# A nanobody against a bacterial DUF2949 protein

The target was a bacterial protein containing DUF2949, a domain of unknown function. Its site was a largely helical surface, where nonpolar side chains lay among polar ones, together with adjoining loops.

Target sequence: MVVCSHPQPMPSEALQQFLQRRLGLSTNALNLGMRQAELEQAPLPIVLWSFGLLSLEQLQQVLDWQNTQE

Starting nanobody (VHH) sequence: QWQLVESGGGLVQAGGSLRLSCTASGFTVGDNLMGWYRQTAGNEREWVAFIIDTGSTIYADSVKGRFTISRDNAKNTVYLQMNSLKPEDTAVYYCATHRRGPSGARVYWGQGTPVTVSS

Modelled complex:
């Protein structure tokens, strides 16, 4: 039996909705970011920033929002 | 050129604590996105924590509440404070920085520092 240990969790629906609805990220940009985050095993907001799909200010907004979501 | 050197890894019992350090040269940690990844045996490297230019942080769900990333800009050093360690935290830990570049996104890595958490 082979078990994938430490799979990266998919980004939450809330995060995806925040990116699209509050920050205006297109569906294509979101899907690109999600594919790249899985390939790199990196956080979706950092990947989006790295590809120029989020500004630093938008990245800050995402992280501030996430830190209030518990 | 950009370099990252990790230190502080070792053997620790479950429930214990350890602090990893990452000293950068060639760039300023306070002006860059700094993070920690880890790689367990037989698996891909996975992100653990990031601190961005403004000081905001993000943590993987598996470490929230137990690990804290911080930085000391005067020493050009990023830290990962690991508390309440579990055997599943056993991994090689890598310091990393993400960079935009003309050929796309790029990640710079250190050599890694091994952490073993015994039960």
């Amino acid at each position: 039996m082979v078990v994938c240990s430490h799979p990266q969790p998919m980004p939450s629906e809330a995060l995806q909705q925040f990116l699209q609805r509050r920050l205006g990220l297109s569906t294509n940009a979101l899907n690109l970011g999600m594919r790249q985050a899985e390939l790199e095993q990196a956080p979706l907001p950092i990947v989006l920033w790295s590809f120029g799909l989020l500004s630093l200010e938008q990245l800050q907004q995402v992280l501030d929002w996430q830190n209030t979501q518990e | 050129q950009w370099q990252l050197v990790e230190s502080g890894g070792g053997l620790v019992q479950a429930g214990g604590s350890l602090r990893l350090s990452c000293t950068a040269s060639g760039f300023t940690v306070g002006d860059n996105l700094m993070g920690w990844y880890r790689q367990t045996a037989g698996n891909e490297r996975e992100w653990v924590a990031f601190i961005i230019d403004t000081g905001s942080t993000i943590y993987a769900d598996s470490v929230k509440g137990r690990f804290t990333i911080s930085r000391d800009n005067a020493k050009n050093t990023v830290y990962l404070q690991m508390n309440s360690l579990k055997p599943e935290d056993t991994a090689v830990y890598y310091c990393a920085t993400h960079r935009r570049g003309p050929s796309g996104a790029r990640v710079y890595w250190g050599q890694g520092t091994p952490v073993t958490v015994s039960s």

Numbering runs sequentially along each chain, not by an antibody scheme. No experiment stands behind these structures or binding outcomes; all are computed predictions. Each round edited the reference, meaning the best design so far, and was compared with it.

## CDR3 and CDR2 against the target's helices

In round 1, R100V appeared to leave predicted affinity lower. Binder Arg100, in CDR3, had rested against target Trp49 and Ser50 and hydrogen-bonded to the backbone of Trp49 and Leu54. The variant could not be placed reliably, but valine's short side chain cannot donate hydrogen bonds, which probably mattered. The start remained the reference.

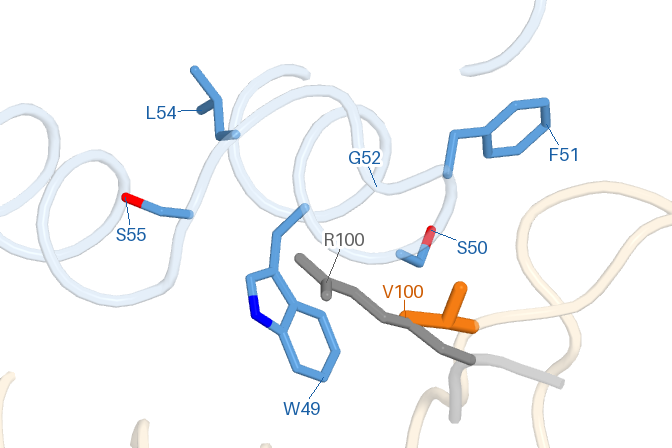
R100V near target Trp49, Ser50 and Leu54, with the old side chain gray, the new one orange and target residues blue. Dashes in these pictures mark polar contacts in a single prediction; some don't hold up in repeat predictions, and the text doesn't count them.

Edited by S56Y in round 2, the binder was expected to bind less strongly. Its Ser56, in CDR2, had hydrogen-bonded to target Gln60 and touched Leu63. Tyrosine keeps a hydroxyl but holds it much farther out, perhaps too far for this spot; its actual position was uncertain.

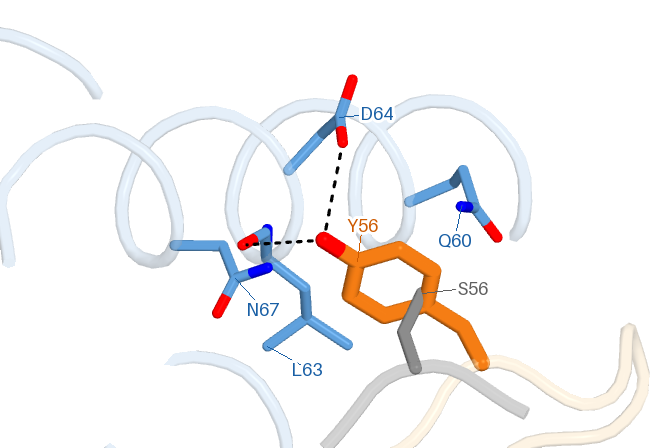
S56Y beside target Gln60, Leu63 and Asp64.

For I52Y + R100M in round 3, the computed verdict was strongly unfavorable. Binder Ile52 had nestled against target Leu59, Gln60 and Leu63. Tyrosine may have crowded that helix, while methionine could not supply arginine's hydrogen bonds to the target backbone. No dependable structure emerged to check either idea.

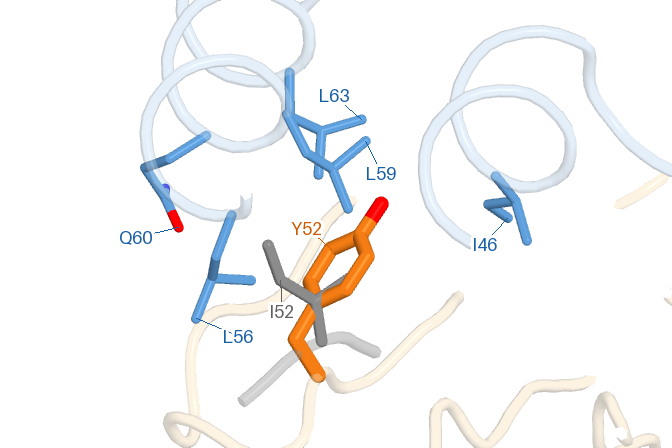
I52Y among target Leu59, Gln60 and Leu63.

Following I52L + R100L in round 4, the target was predicted to be bound less well than by the reference. Leucine preserved nonpolar character at binder position 52 but removed the side-chain donors at 100. The milder loss than in round 3 might reflect leucine fitting better than tyrosine, though both positions differed and the new contacts were unresolved.

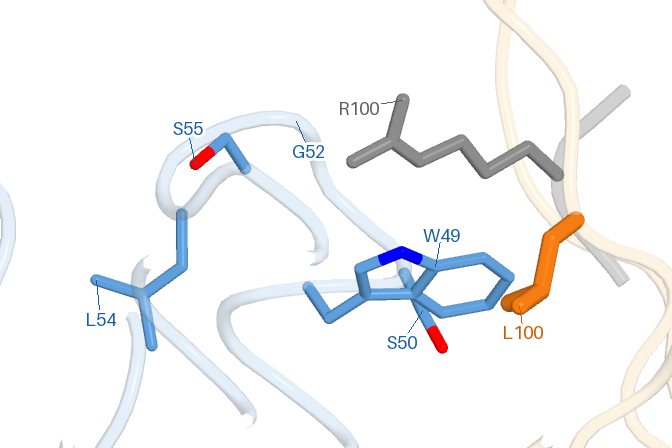
R100L near target Trp49, Ser50 and Leu54, with the variant laid onto the earlier design's pose.

## The nonpolar surface around target Pro43, Ile46 and Leu63

Round 5, F50R + S56P, seemed to leave modelled affinity far lower. Binder Phe50 had covered target Pro43 and Ile46, a nonpolar patch with little to offer a charged arginine. Proline removed the hydroxyl that had bonded to target Gln60 and may also have strained CDR2. Both explanations were inferences, since the variant's placement was unclear.

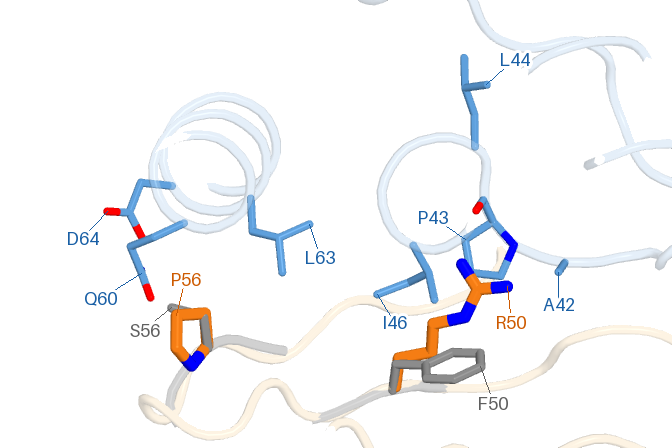
F50R + S56P near target Pro43, Ile46, Gln60 and Leu63, superimposed on the earlier design's pose.

With I52Y + S56L in round 6, the binder was predicted to bind much less strongly. Binder Ile52 and Ser56 had both met target Gln60 and Leu63. Enlarging both side chains could have overfilled the space along that helix, although the model gave no trustworthy arrangement.

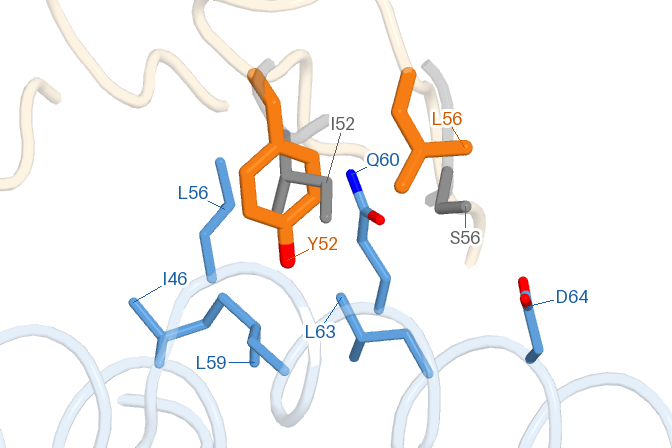
I52Y + S56L beside target Leu59, Gln60 and Leu63.

The predicted verdict on round 7, F50Y + R100I, was sharply unfavorable. Tyrosine added a hydroxyl to the ring that had lain on target Pro43 and Ile46, and burying an unpaired hydroxyl is costly. Isoleucine gave up arginine's means of bonding to the target backbone. The geometry was uncertain, and neither edit could be blamed alone.

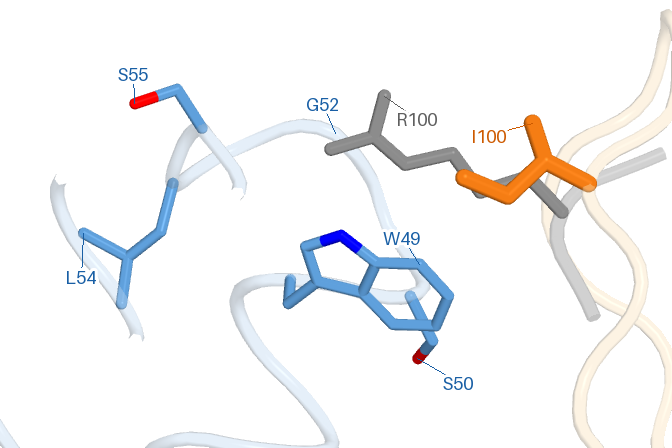
R100I near target Trp49, Ser50 and Leu54.

After L33W + S56I in round 8, computed binding was far worse than the reference's. Binder Leu33, in CDR1, had fitted against target Ile46, Trp49 and Leu59. Tryptophan may have been too bulky there, and isoleucine could not replace serine's hydrogen bond to target Gln60. Neither new side chain could be located with confidence.

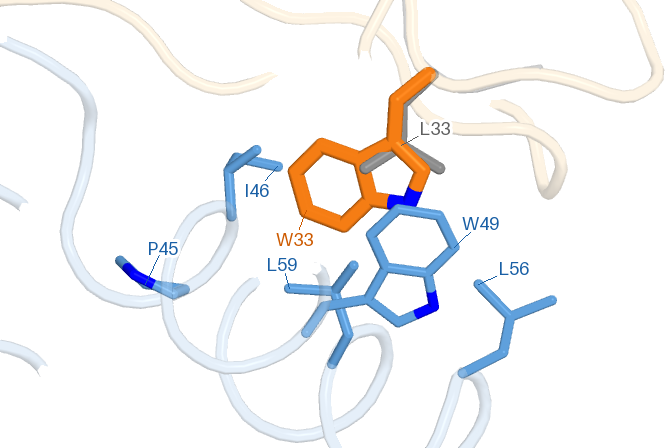
L33W among target Ile46, Trp49 and Leu59, overlaid on the earlier design's pose.

In round 9, F50K + S56K appeared to leave predicted affinity much lower. One lysine replaced the ring over target Pro43 and Ile46, the other the small serine beside target Gln60 and Leu63. No reliable complex resulted, but long, charged side chains plausibly suited neither place.

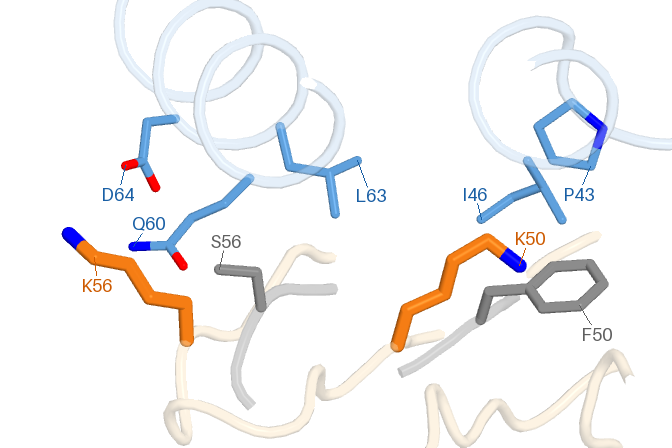
F50K + S56K near target Pro43, Ile46, Gln60 and Leu63.

## The loops facing target Trp49 and Gln60

Carrying H98S in round 10, the binder was expected to hold the target less strongly. Its His98, in CDR3, had leaned on target Ile46. Serine was probably too short to replace the ring's surface, though its contacts could not be established.

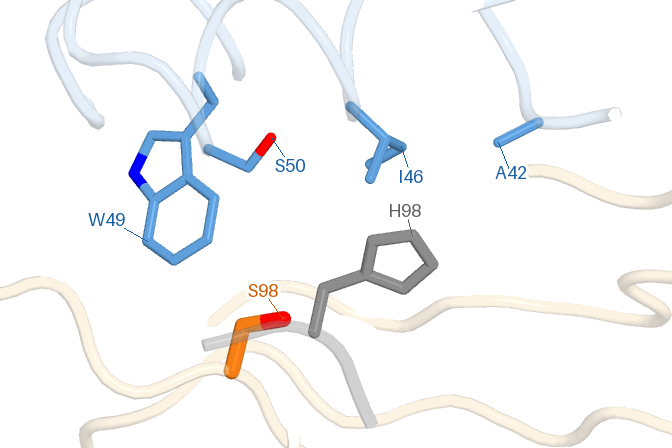
H98S near target Ala42, Ile46 and Trp49.

For T54S + R100L in round 11, the modelled verdict was unfavorable. Binder Thr54 had touched and hydrogen-bonded to target Gln60, and serine retained a hydroxyl while shedding a methyl group. The structure was uncertain, but losing binder Arg100 might have been enough, given round 1.

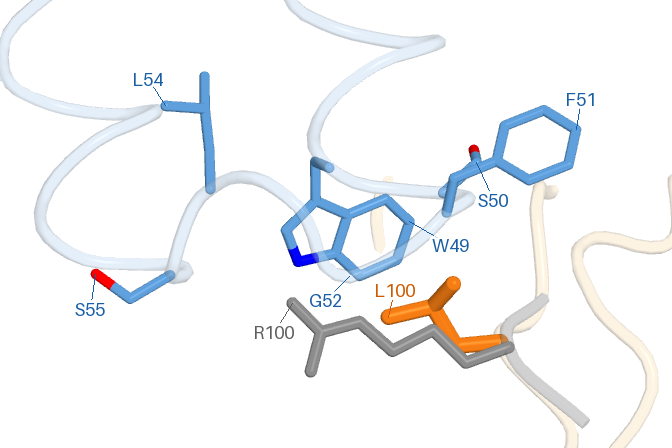
R100L beside target Trp49, Ser50 and Leu54.

Following T54A + R100Y in round 12, predicted binding fell below the reference's. Alanine removed the hydroxyl that had met target Gln60. Tyrosine offered a broad ring but presumably could not reproduce arginine's bonding to the backbone of target Trp49 and Leu54. Where it would sit remained unclear.

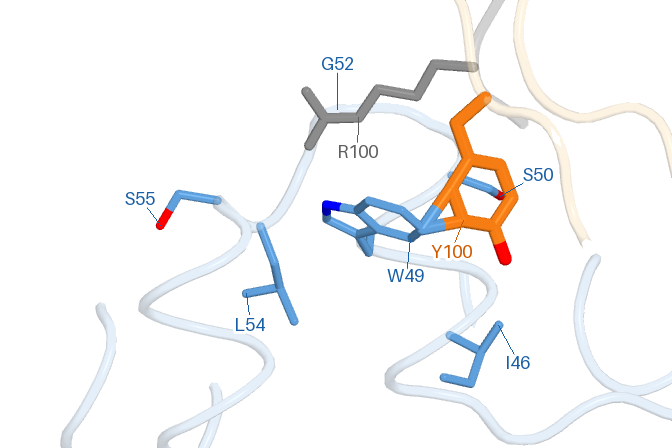
R100Y near target Trp49, Ser50 and Leu54.

Round 13, L33K, seemed to leave computed affinity far lower. This single edit put a charge where binder Leu33 had met target Ile46, Trp49 and Leu59. The variant had no convincing placement, but stripping water from lysine among those nonpolar residues was a likely cost. The start was still the reference.

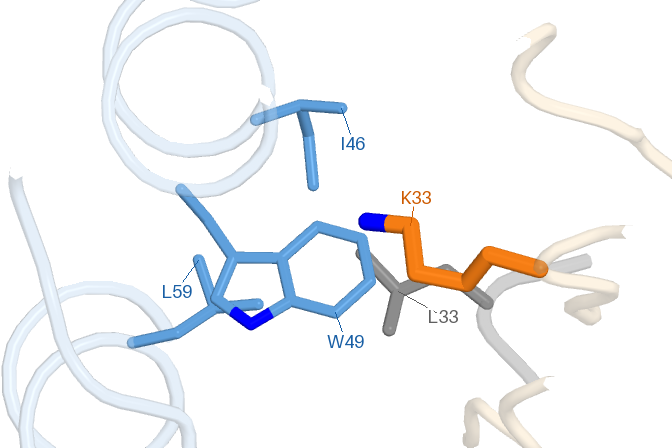
L33K among target Ile46, Trp49 and Leu59.

## Along the flanks of CDR2 and CDR3

Edited by I58L + V107I in round 14, the binder was predicted to bind more strongly. Its Leu58 kept isoleucine's contact with target Leu63 and also reached Pro43. Binder Ile107 lay against target Glu40, where valine had made no lasting contact, while binder Ile52 lost touch with target Gln60. Different branching and a little extra length may have filled out the interface, though neither edit was isolated. Both entered the reference.

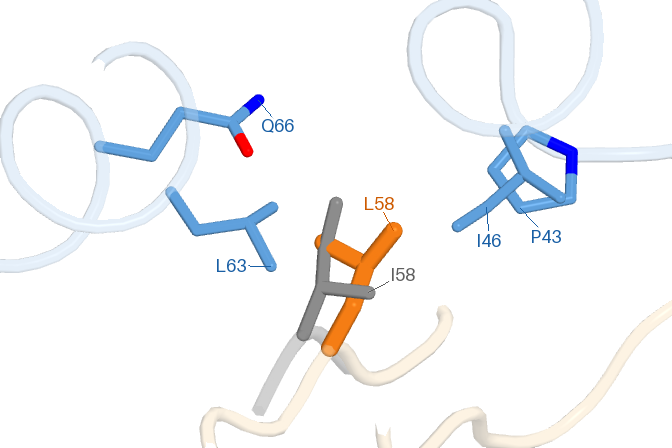
I58L near target Pro43, Ile46, Leu63 and Gln66.

The computed verdict on round 15, F50G + R99H, was heavily unfavorable. Glycine gave up the ring's contacts with target Pro43 and Ile46, and histidine lost binder Arg99's faint contact with target Trp49 and Ser50. In the binder's framework, Glu46 parted from target Gln8, and Trp47 lost its hydrogen bonds to target Gln8 and Gln41. A cavity left by the ring may have unsettled its surroundings. The pair was not kept.

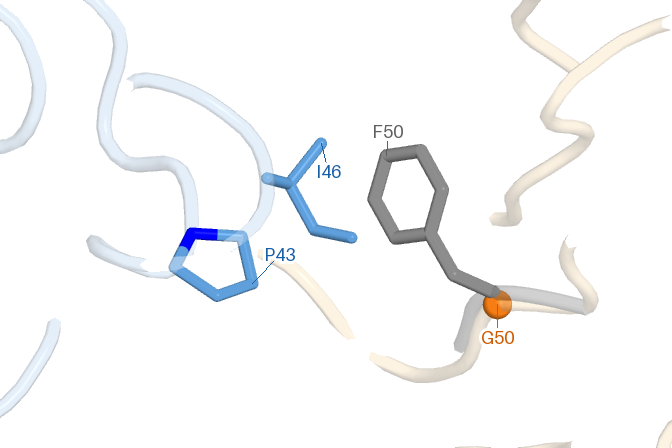
F50G beside target Pro43 and Ile46.

After R100Q + I107V in round 16, the target was expected to be bound less well than by the reference. Binder Gln100 still met target Trp49 and Ser50 and bonded to the Trp49 backbone, but no longer to that of Leu54. The restored binder Val107 only grazed target Glu40, and some framework contacts with target Gln8 disappeared. Shorter reach at either position could have explained the loss, and the reference stood.

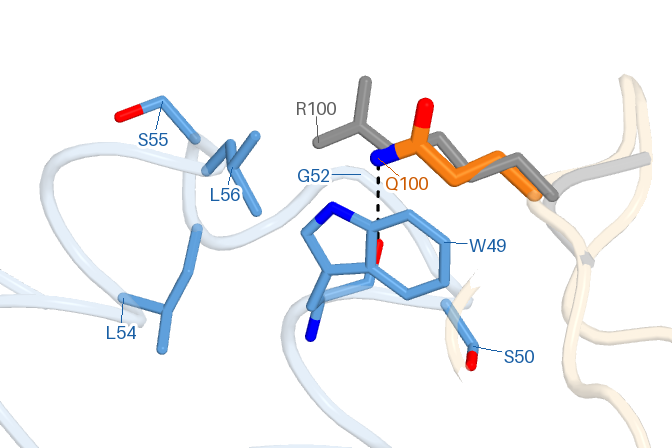
R100Q near target Trp49, Ser50 and Leu54.

In round 17, D53S + R99H appeared to leave predicted affinity higher. Binder Asp53 had pressed against target Leu56, which serine merely brushed, and binder His99 stayed marginal, just reaching target Trp49. Nearby, binder Thr54 gained contact with target Leu56, binder Ile52 regained target Gln60, and binder Ser56 moved its hydrogen bond from target Gln60 to Asp64. Removing a charge beside a leucine may have let CDR2 settle, but the edits' shares could not be separated. Both were carried forward.

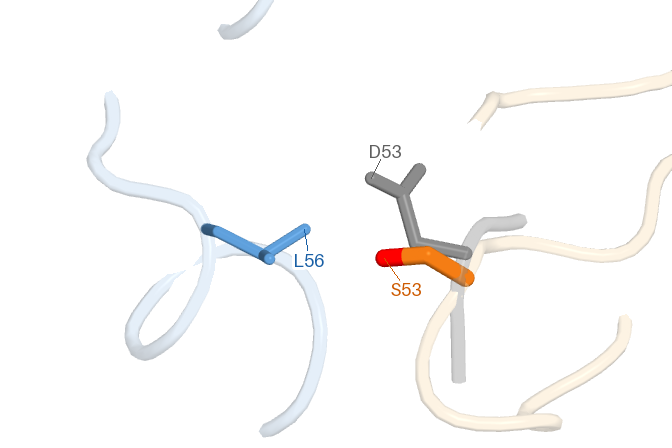
D53S beside target Leu56.

## CDR1 and CDR2 over target Ile46

With L33V in round 18, the binder was expected to bind more strongly. Its Val33 kept leucine's contacts with target Ile46 and Trp49 but no longer reached Leu59, so contacts alone did not explain the gain. A compact nonpolar side chain may simply have fitted more easily, consistent with the poor showing of the lysine and tryptophan variants. This edit joined the reference.

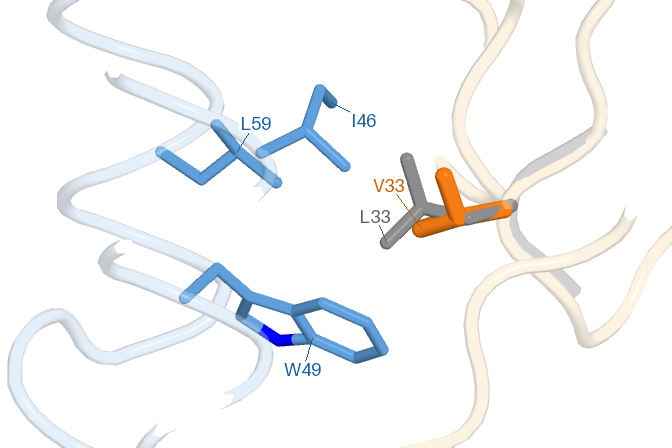
L33V among target Ile46, Trp49 and Leu59.

For F50H + L58E in round 19, the predicted verdict was strongly unfavorable. Binder His50 still lay on target Pro43 and Ile46, but binder Glu58 lost leucine's contact with Pro43 and only skimmed target Leu63, Gln66 and Asn67. Binder Trp47 lost its backbone hydrogen bonds with target Gln8 and Gln41 and its contact with Ala42. Hydrogen bonds gained from binder Thr54 and Ser56 to target Gln60, and packing of binder Ile107 against target Glu40, did not compensate. The more polar side chains probably suited this nonpolar surface poorly, and neither was kept.

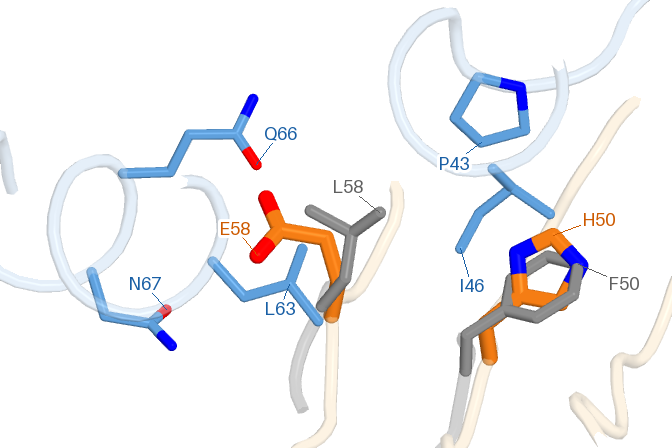
F50H + L58E near target Pro43, Ile46, Leu63, Gln66 and Asn67.

## The interface as a whole

The best design was that of round 18, carrying L33V + D53S + I58L + R99H + V107I. It was predicted to bind far better than the start, with a confidently modelled interface.

Final sequence: QWQLVESGGGLVQAGGSLRLSCTASGFTVGDNVMGWYRQTAGNEREWVAFIISTGSTLYADSVKGRFTISRDNAKNTVYLQMNSLKPEDTAVYYCATHHRGPSGARIYWGQGTPVTVSS

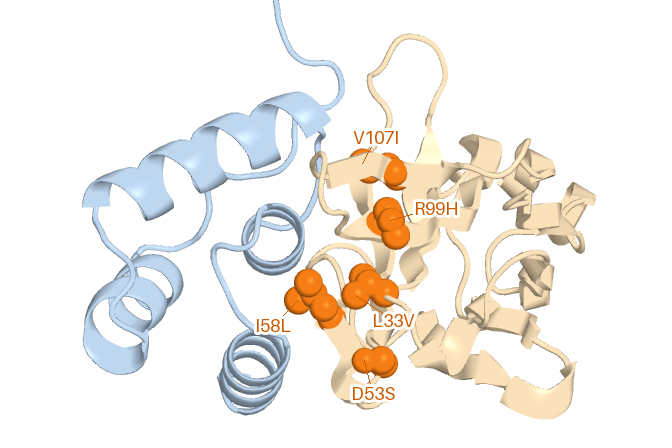
The whole final complex, with the target pale blue, the binder pale orange and side chains that differ from the start as orange spheres.

The predictions favored a closely fitted nonpolar center on the binder: Phe50 over target Pro43 and Ile46, compact Val33 against target Ile46 and Trp49, Ile52 along target Leu59 and Leu63, and Leu58 bridging target Pro43 and Leu63. At binder position 98, histidine's ring was preferred to serine beside target Ile46.

Around that center, they favored well-placed polar groups. Binder Arg100 combined reach with hydrogen bonding to the target backbone, and small Ser56 could bond to target Gln60 or Asp64; every variant replacing either fared worse. Binder Trp47 and Thr57 also supplied hydrogen bonds but were never varied. Support for binder Ser53, Leu58, His99 and Ile107 came only from paired edits.

The predictions argued against charge at binder position 33 and, on the evidence of combined edits, against charge at 50 or 58, large rings at 33 or 52, and every tested replacement of Phe50. They favored covering the target's nonpolar surface without crowding it, while keeping serine at binder position 56 and arginine at 100.